The target was a peptidase M41 domain-containing protein from Viridiplantae.

Target sequence: MYANCCSAPFLLDRVLKHEAAHFLLGYLVGVPITGYSVELGREHTEFAEAKIQQRIIERQLTDEEIDSLALVAVAGMAAEGREYEEVMGQTADLYDLQRLLLRSKTKLSDAQQQNITRWAVWSAAGLLRSHAEEHKALIEAMRRGASVAECVQVIESAGGSK

Starting binder sequence: EELSEDEEEIIEEIVDFFLNIGEDEESAHASREKFDQIFEFLKKNPEIKKKFLKRLAEENGEVAKFALVFLLPEDQ

Here is the predicted structure of the unmutated complex.
């Protein structure tokens, strides 16, 4: 159990890559961000939309909302998949995506859910590739414990015209 | 095996879509609709699908490799 403490720097880098991807894609699709954590075992990115929609619980999501939120949900696994052949951390992202899809206004068959998953991962990987400089800058900002506002500023400075 | 000029064009268009997905300013929903249409086309045209997958497997991109992992185990 504590044997993994000797690998902590590699785990932190992977966590940073993963959570920075969630943050960045949330920013790109316009989901308000309320917080994040890269602490091992408590890593996450918080979105105001998810908290509000969770409380309403019965609000069905439009196809447009589902598609945008699906990109954010798989962002972490898409980031890890781009740099490693073995994709780590993807179980949590896929679980979050499955929960999201249950809220779709349009009833989705299993085949449709698989297609959305395929599309979301491919498209998220493309977004991350197009915004690689933002992703790198965000990773470094998160490493030093930057505030949400500072993280947004870092994305905007690194991207320029994006 | 011989491909018509039209089939080769279609395959390259589909490959280009997948290699550049997420990189344009198209909305997420419009991108997903295009993806779904292409996927249905490949399901209805299994010979083109086989050649598309072979062509995609020749790409060195990480997106192409990841897509092959998700596509090949599916019954399509």
């Amino acid at each position: 159990m504590y044997a993994n403490c000797c690998s902590a720097p590699f785990l932190l880098d992977r966590v940073l890559k993963h959570e920075a991807a969630h943050f960045l894609l949330g920013y790109l699709v316009g989901v308000p961000i309320t917080g994040y954590s890269v602490e091992l075992g408590r890593e996450h990115t918080e979105f105001a939309e998810a908290k509000i929609q969770q409380r309403i619980i019965e609000r069905q999501l439009t196809d447009e909302e589902i598609d945008s939120l699906a990109l954010v949900a798989v962002a972490g696994m898409a980031a890890e998949g781009r740099e490693y052949e073995e994709v780590m951390g993807q179980t949590a992202d896929l679980y979050d995506l499955q929960r999201l899809l249950l809220r779709s206004k349009t009833k989705l068959s299993d085949a449709q859910q698989q297609n959305i998953t395929r599309w979301a991962v491919w498209s998220a990987a493309g977004l991350l590739r197009s915004h690689a400089e933002e992703h790198k800058a965000l990773i470094e900002a998160m490493r030093r414990g930057a505030s949400v506002a500072e993280c947004v500023q870092v994305i905007e400075s690194a991207g320029g015209s994006k | 095996e011989e491909l018509s000029e039209d089939e080769e064009e279609i395959i390259e268009e589909i490959v280009d879509f997948f290699l550049n997905i997420g990189e344009d300013e198209e909305s997420a929903h419009a991108s997903r609709e295009k993806f779904d249409q292409i996927f249905e086309f490949l399901k209805k045209n299994p010979e083109i699908k086989k050649k598309f997958l072979k062509r995609l497997a020749e790409e060195n991109g990480e997106v192409a490799k990841f897509a092959l992992v998700f596509l090949l185990p599916e019954d399509q």

All structures and binding outcomes here were computed predictions, and none was measured in a laboratory.

## Trial 1: Position 35

With leucine in place of the binder's Phe35, the predicted grip on the target loosened sharply. The phenylalanine had rested against target Asn115, Arg118, Trp119 and Trp122, whereas leucine reached only Trp119. It probably took a broad ring to span that patch, and Phe35 stayed.

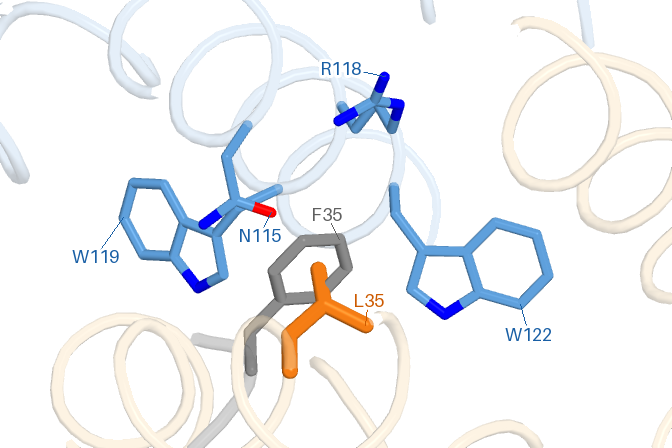
Leucine (orange) in place of binder Phe35 (gray), with target Asn115, Arg118, Trp119 and Trp122 (blue). Each close-up shows one of several predicted models, with close polar atoms joined by dashes; the text follows the consensus of the predictions, so the two can differ.

## Trial 2: Position 69

Methionine in place of binder Val69, set against the starting design, took the advantage in predicted binding. Valine had made no lasting contact. The longer methionine reached target Arg118 and Val121, with a backbone hydrogen bond to Arg118. Elsewhere, binder Leu56 met target Trp122 as binder Phe35 left it. Met69 entered the working design.

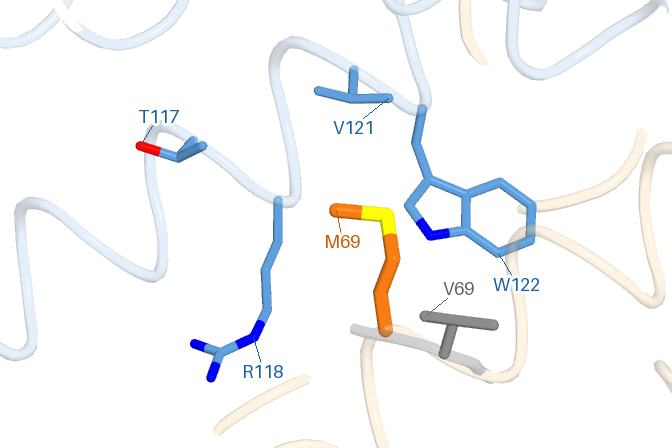
Methionine in place of binder Val69, near target Arg118 and Val121.

## Trial 3: Position 36

Methionine in place of binder Asp36 performed worse than the working design in the prediction. A hydrogen bond to target Asn115 gave way to packing against Asn115 and Ile116, which apparently did not repay the loss. The change was set aside.

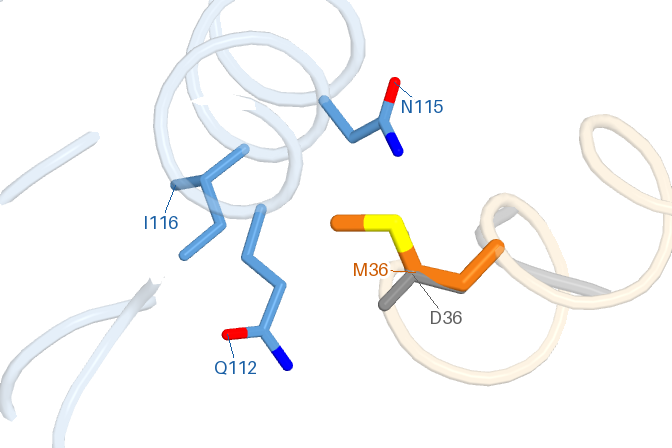
Methionine in place of binder Asp36, near target Gln112, Asn115 and Ile116.

## Trial 4: Position 39

Once methionine stood in place of Phe39, the binder was predicted to hold the target more tightly than the working design did. The ring had leaned on target Asn115 and Arg118, while methionine only grazed Asn115, so the contacts did not explain the gain. Met39 was carried forward.

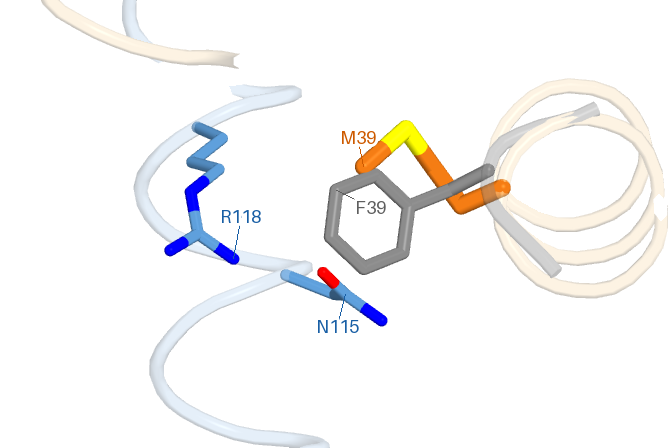
Methionine in place of binder Phe39, beside target Asn115 and Arg118.

## Trial 5: Positions 36 and 66

With methionine in place of Asp36 and leucine in place of Phe66, the binder's modelled grip tightened. Asp36 had by now only skimmed target Asn115, while methionine lay against target Gln112, Asn115 and Ile116. Leucine kept the ring's contacts with target Gly81 and Trp122 but gave up Arg82, Val121 and Ala125.

Met36 alone had hurt earlier, but the working design had since changed, so neither change could claim the credit. Both were kept.

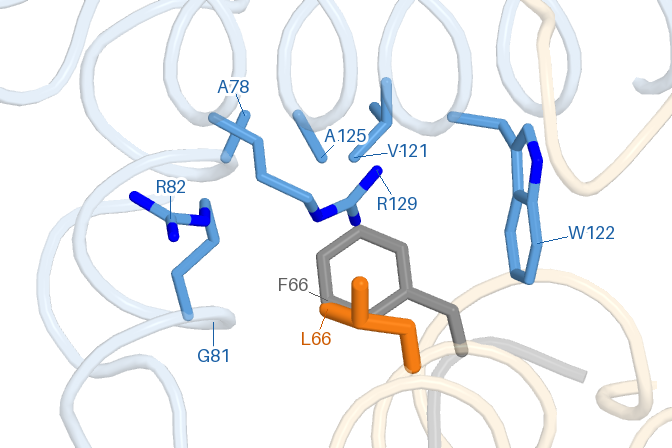
Leucine in place of binder Phe66, among target Gly81, Arg82, Val121, Trp122 and Ala125.

## Trial 6: Position 66

Between isoleucine in place of binder Leu66 and the working design, predicted binding heavily favored the working design. Isoleucine still touched target Gly81 and added Arg82 and Ala125, but lost Trp122. The two side chains are the same size, so shape was the likely cause: isoleucine branches right beside the backbone, which restricts how it sits in a helix. Leu66 remained.

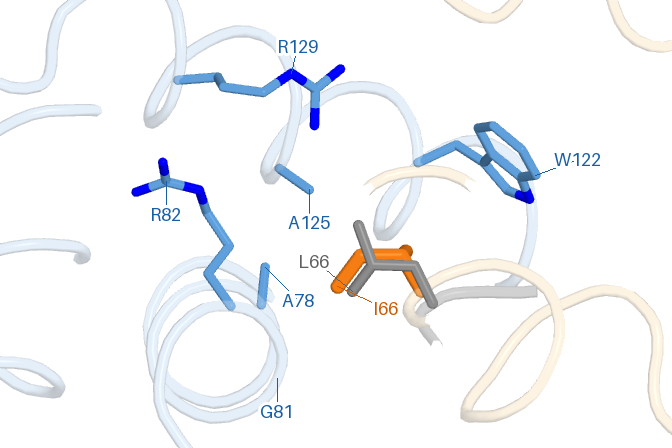
Isoleucine in place of binder Leu66, with target Gly81, Arg82, Trp122 and Ala125.

## Trial 7: Positions 63 and 66

A binder with asparagine in place of Val63 and valine in place of Leu66 was predicted to perform far worse than the working design. Position 63 traded nonpolar contact with target Trp122 for a hydrogen bond to target Arg129. Val66 merely brushed target Val121 and Trp122, and binder Lys65 lost its hydrogen bonds to the target backbone. Valine branches early, like isoleucine, but either change could have done the damage. Both were dropped.

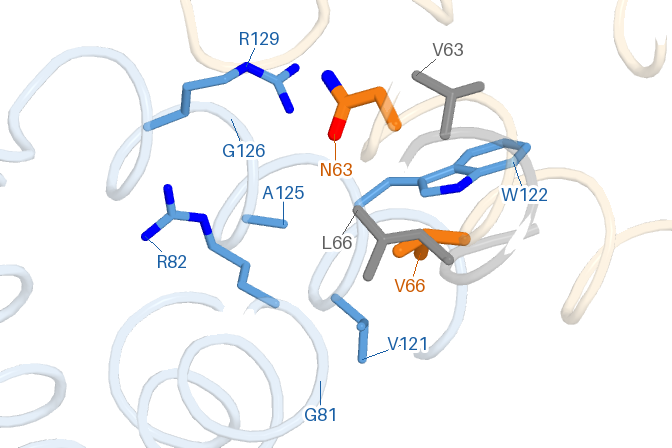
Asparagine in place of binder Val63 and valine in place of Leu66, near target Val121, Trp122 and Arg129.

## Trial 8: Position 22

Once isoleucine was in place of Gly22, the binder was expected to hold on far more loosely than the working design. This loop glycine had made only glancing contacts. Isoleucine pressed against target Leu71, Ser123 and Leu127, but neighboring binder Glu23 lost its salt bridge to target Arg129. The loop may have needed glycine's backbone freedom, and Gly22 stayed.

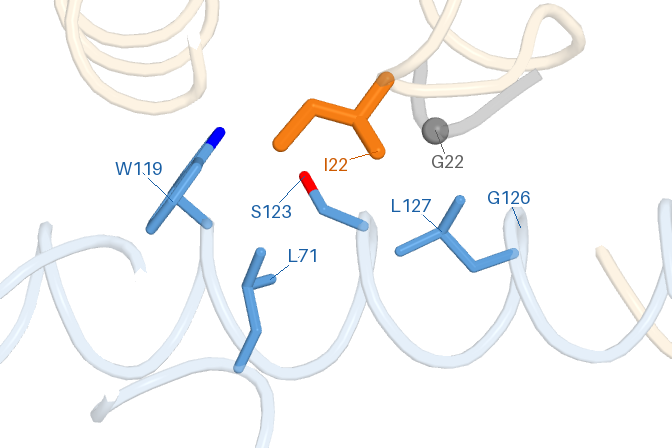
Isoleucine in place of binder Gly22, beside target Leu71, Ser123 and Leu127.

## Trial 9: Positions 28 and 75

With lysine in place of Ala28 and arginine in place of Asp75, the binder's computed grip loosened. Lysine kept alanine's contacts with target Asp67 and Trp119 and added Ser68 and Leu71, but binder His29 lost its hydrogen bond to target Asp67, perhaps through crowding. Asp75 had been in faint contact with target Gln114 and Arg118, and arginine found no stable partner. The two effects could not be separated, and neither change was kept.

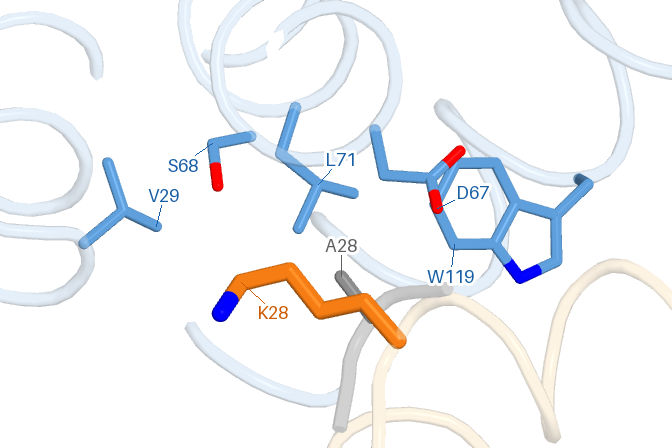
Lysine in place of binder Ala28, with target Asp67, Ser68, Leu71 and Trp119.

## Trial 10: Position 70

Alanine in place of binder Phe70, weighed against the working design, was at a large disadvantage in predicted binding. The ring had covered a nonpolar patch of target Met77, Gly81, Val87 and Val121. Alanine, with just a methyl group, left that patch and scarcely reached target Arg118. Phe70 was retained.

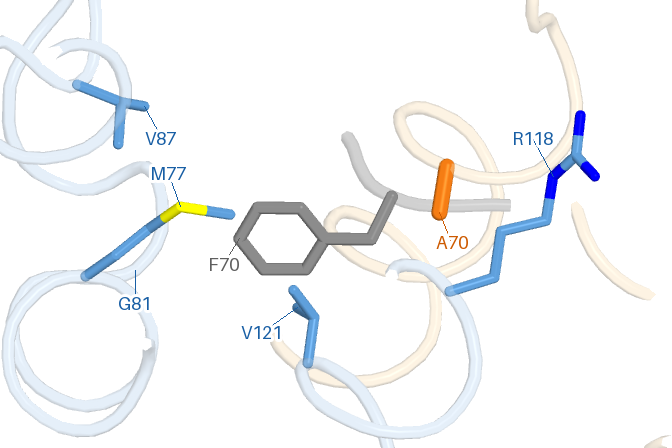
Alanine in place of binder Phe70, with target Met77, Gly81, Val87 and Val121.

## Trial 11: Position 70 again

Leucine in place of binder Phe70 performed far below the working design in the prediction. It contacted target Arg118, Val121 and Trp122, with a backbone hydrogen bond to Arg118, but missed Met77, Gly81 and Val87. Taken with alanine, this suggested that the patch needed the ring's reach as well as its oily character. Phe70 stayed.

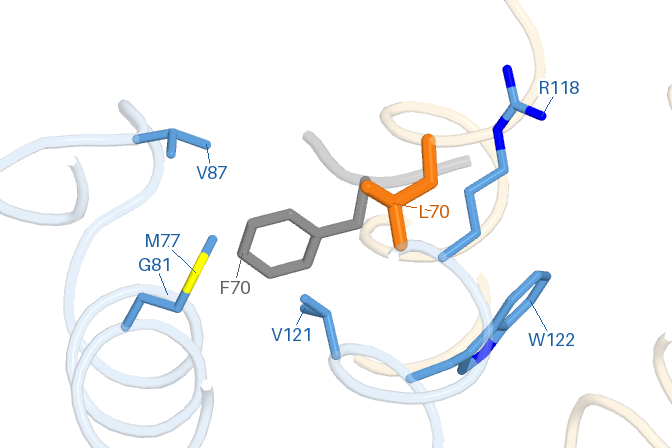
Leucine in place of binder Phe70, among target Met77, Val87, Arg118, Val121 and Trp122.

## Trial 12: Positions 18 and 21

Once it had isoleucine in place of Phe18 and threonine in place of Ile21, the binder was predicted to grip far more loosely than the working design. Both positions still met target Trp122, and position 21 still met target Ser123, though binder Leu56 came away from the tryptophan. Smaller side chains, one of them polar, may have buried that ring less well. Neither change was tested alone or carried forward.

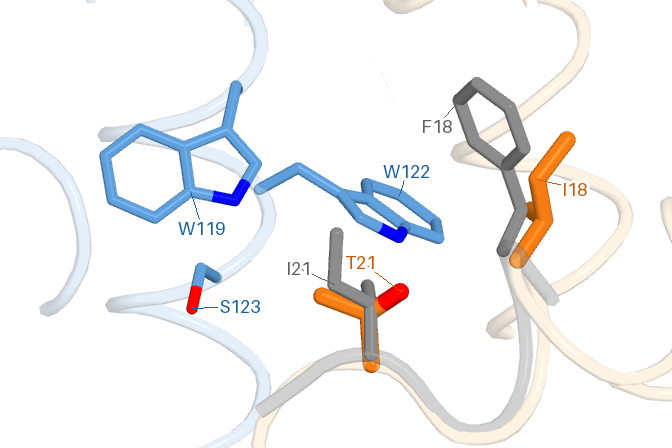
Isoleucine in place of binder Phe18 and threonine in place of Ile21, near target Trp122 and Ser123.

## Trial 13: Position 23

With glutamine in place of binder Glu23, the modelled grip neither tightened nor loosened appreciably. The neutral amide kept the contact with target Gly126 and gave up the salt bridge to target Arg129. That bridge therefore seemed to contribute little, making it an unlikely sole cause of the loss at position 22. The working design kept Glu23.

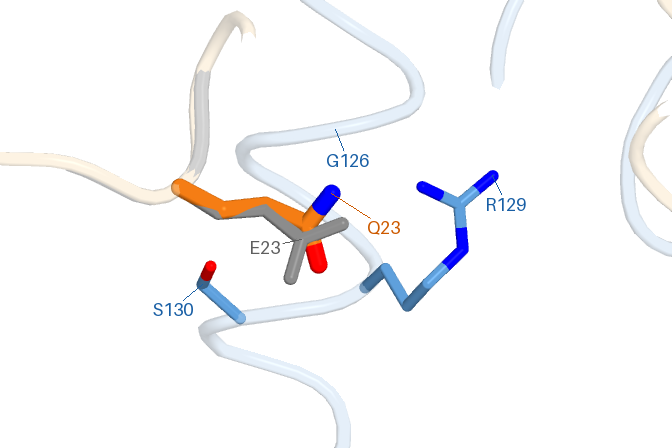
Glutamine in place of binder Glu23, beside target Gly126, Arg129 and Ser130.

## Trial 14: Position 73

Tryptophan in place of binder Pro73, compared with the working design, lost by a wide margin in predicted binding. It preserved the backbone hydrogen bond to target Arg118 and reached target Leu94 and Thr117. However, binder Leu66 and Met69 left target Gly81, and binder Ala67 left target Trp122. The bulky ring may have shifted the preceding helix. Pro73 remained.

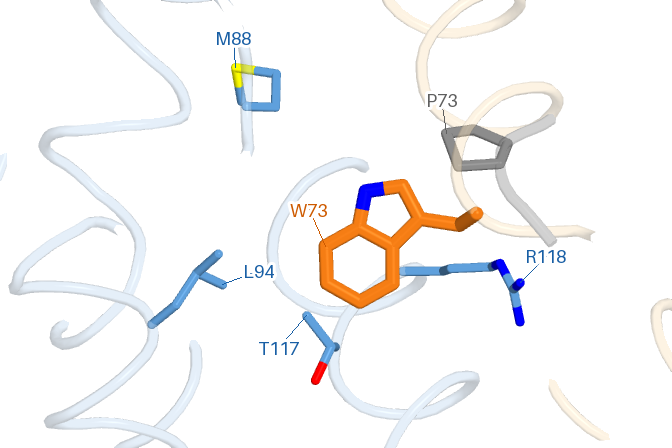
Tryptophan in place of binder Pro73, near target Leu94, Thr117 and Arg118.

## Trial 15: Position 39

Leucine in place of binder Met39 was computed to perform much worse than the working design. Its contact moved from target Asn115 to Arg118, and farther away binder Ala28 parted from target Trp119. Since methionine had also beaten phenylalanine, a flexible, unbranched chain may have fitted best. Met39 stayed.

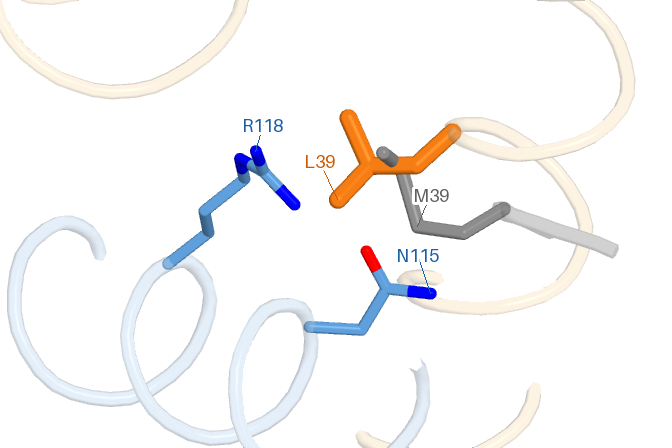
Leucine in place of binder Met39, with target Asn115 and Arg118.

## Trial 16: Position 29

Once asparagine was in place of His29, the binder was expected to grip more loosely than the working design. Histidine had nestled against target Asp63 and Glu64 and hydrogen-bonded to Asp67. Asparagine only grazed target Asp67, Ser68, Leu71 and Trp119, probably because it was too short to engage the acidic patch. His29 was retained.

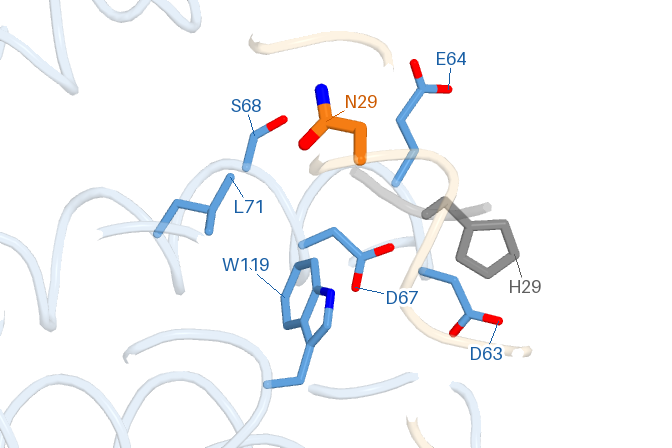
Asparagine in place of binder His29, near target Asp63, Glu64 and Asp67.

## What the predictions favored

The best design came from trial 5 and carried Met36, Met39, Leu66 and Met69. It was predicted to bind far better than the start, with a confidently modelled interface.

Final binder sequence: EELSEDEEEIIEEIVDFFLNIGEDEESAHASREKFMQIMEFLKKNPEIKKKFLKRLAEENGEVAKLALMFLLPEDQ

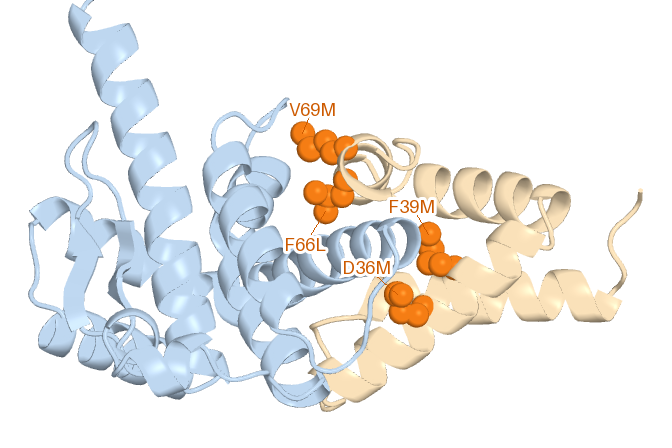
The final complex, with the target pale blue, the binder pale orange and side chains that differ from the start as orange spheres.

The predictions favored generous nonpolar cover for the target's tryptophans. Binder Phe18, Ile21, Leu56, Val63, Leu66, Ala67 and Leu71 surrounded target Trp122, while binder Ala28 and Phe35 lay against target Trp119. Aromatic rings did best at binder positions 35 and 70, leucine was preferred to early-branching residues at 66, and flexible methionine suited 39 and 69. Methionine at 36 succeeded only in combination.

Among polar contacts, the favored design paired binder His29 and Arg32 with target Asp67, and binder Lys65 with the target backbone around Gly81, whereas the charge at binder position 23 appeared dispensable. The predictions argued against shrinking the binder's rings at 29, 35 and 70, and against adding bulk at its loop residues Gly22 and Pro73, where new contacts came at the expense of established ones.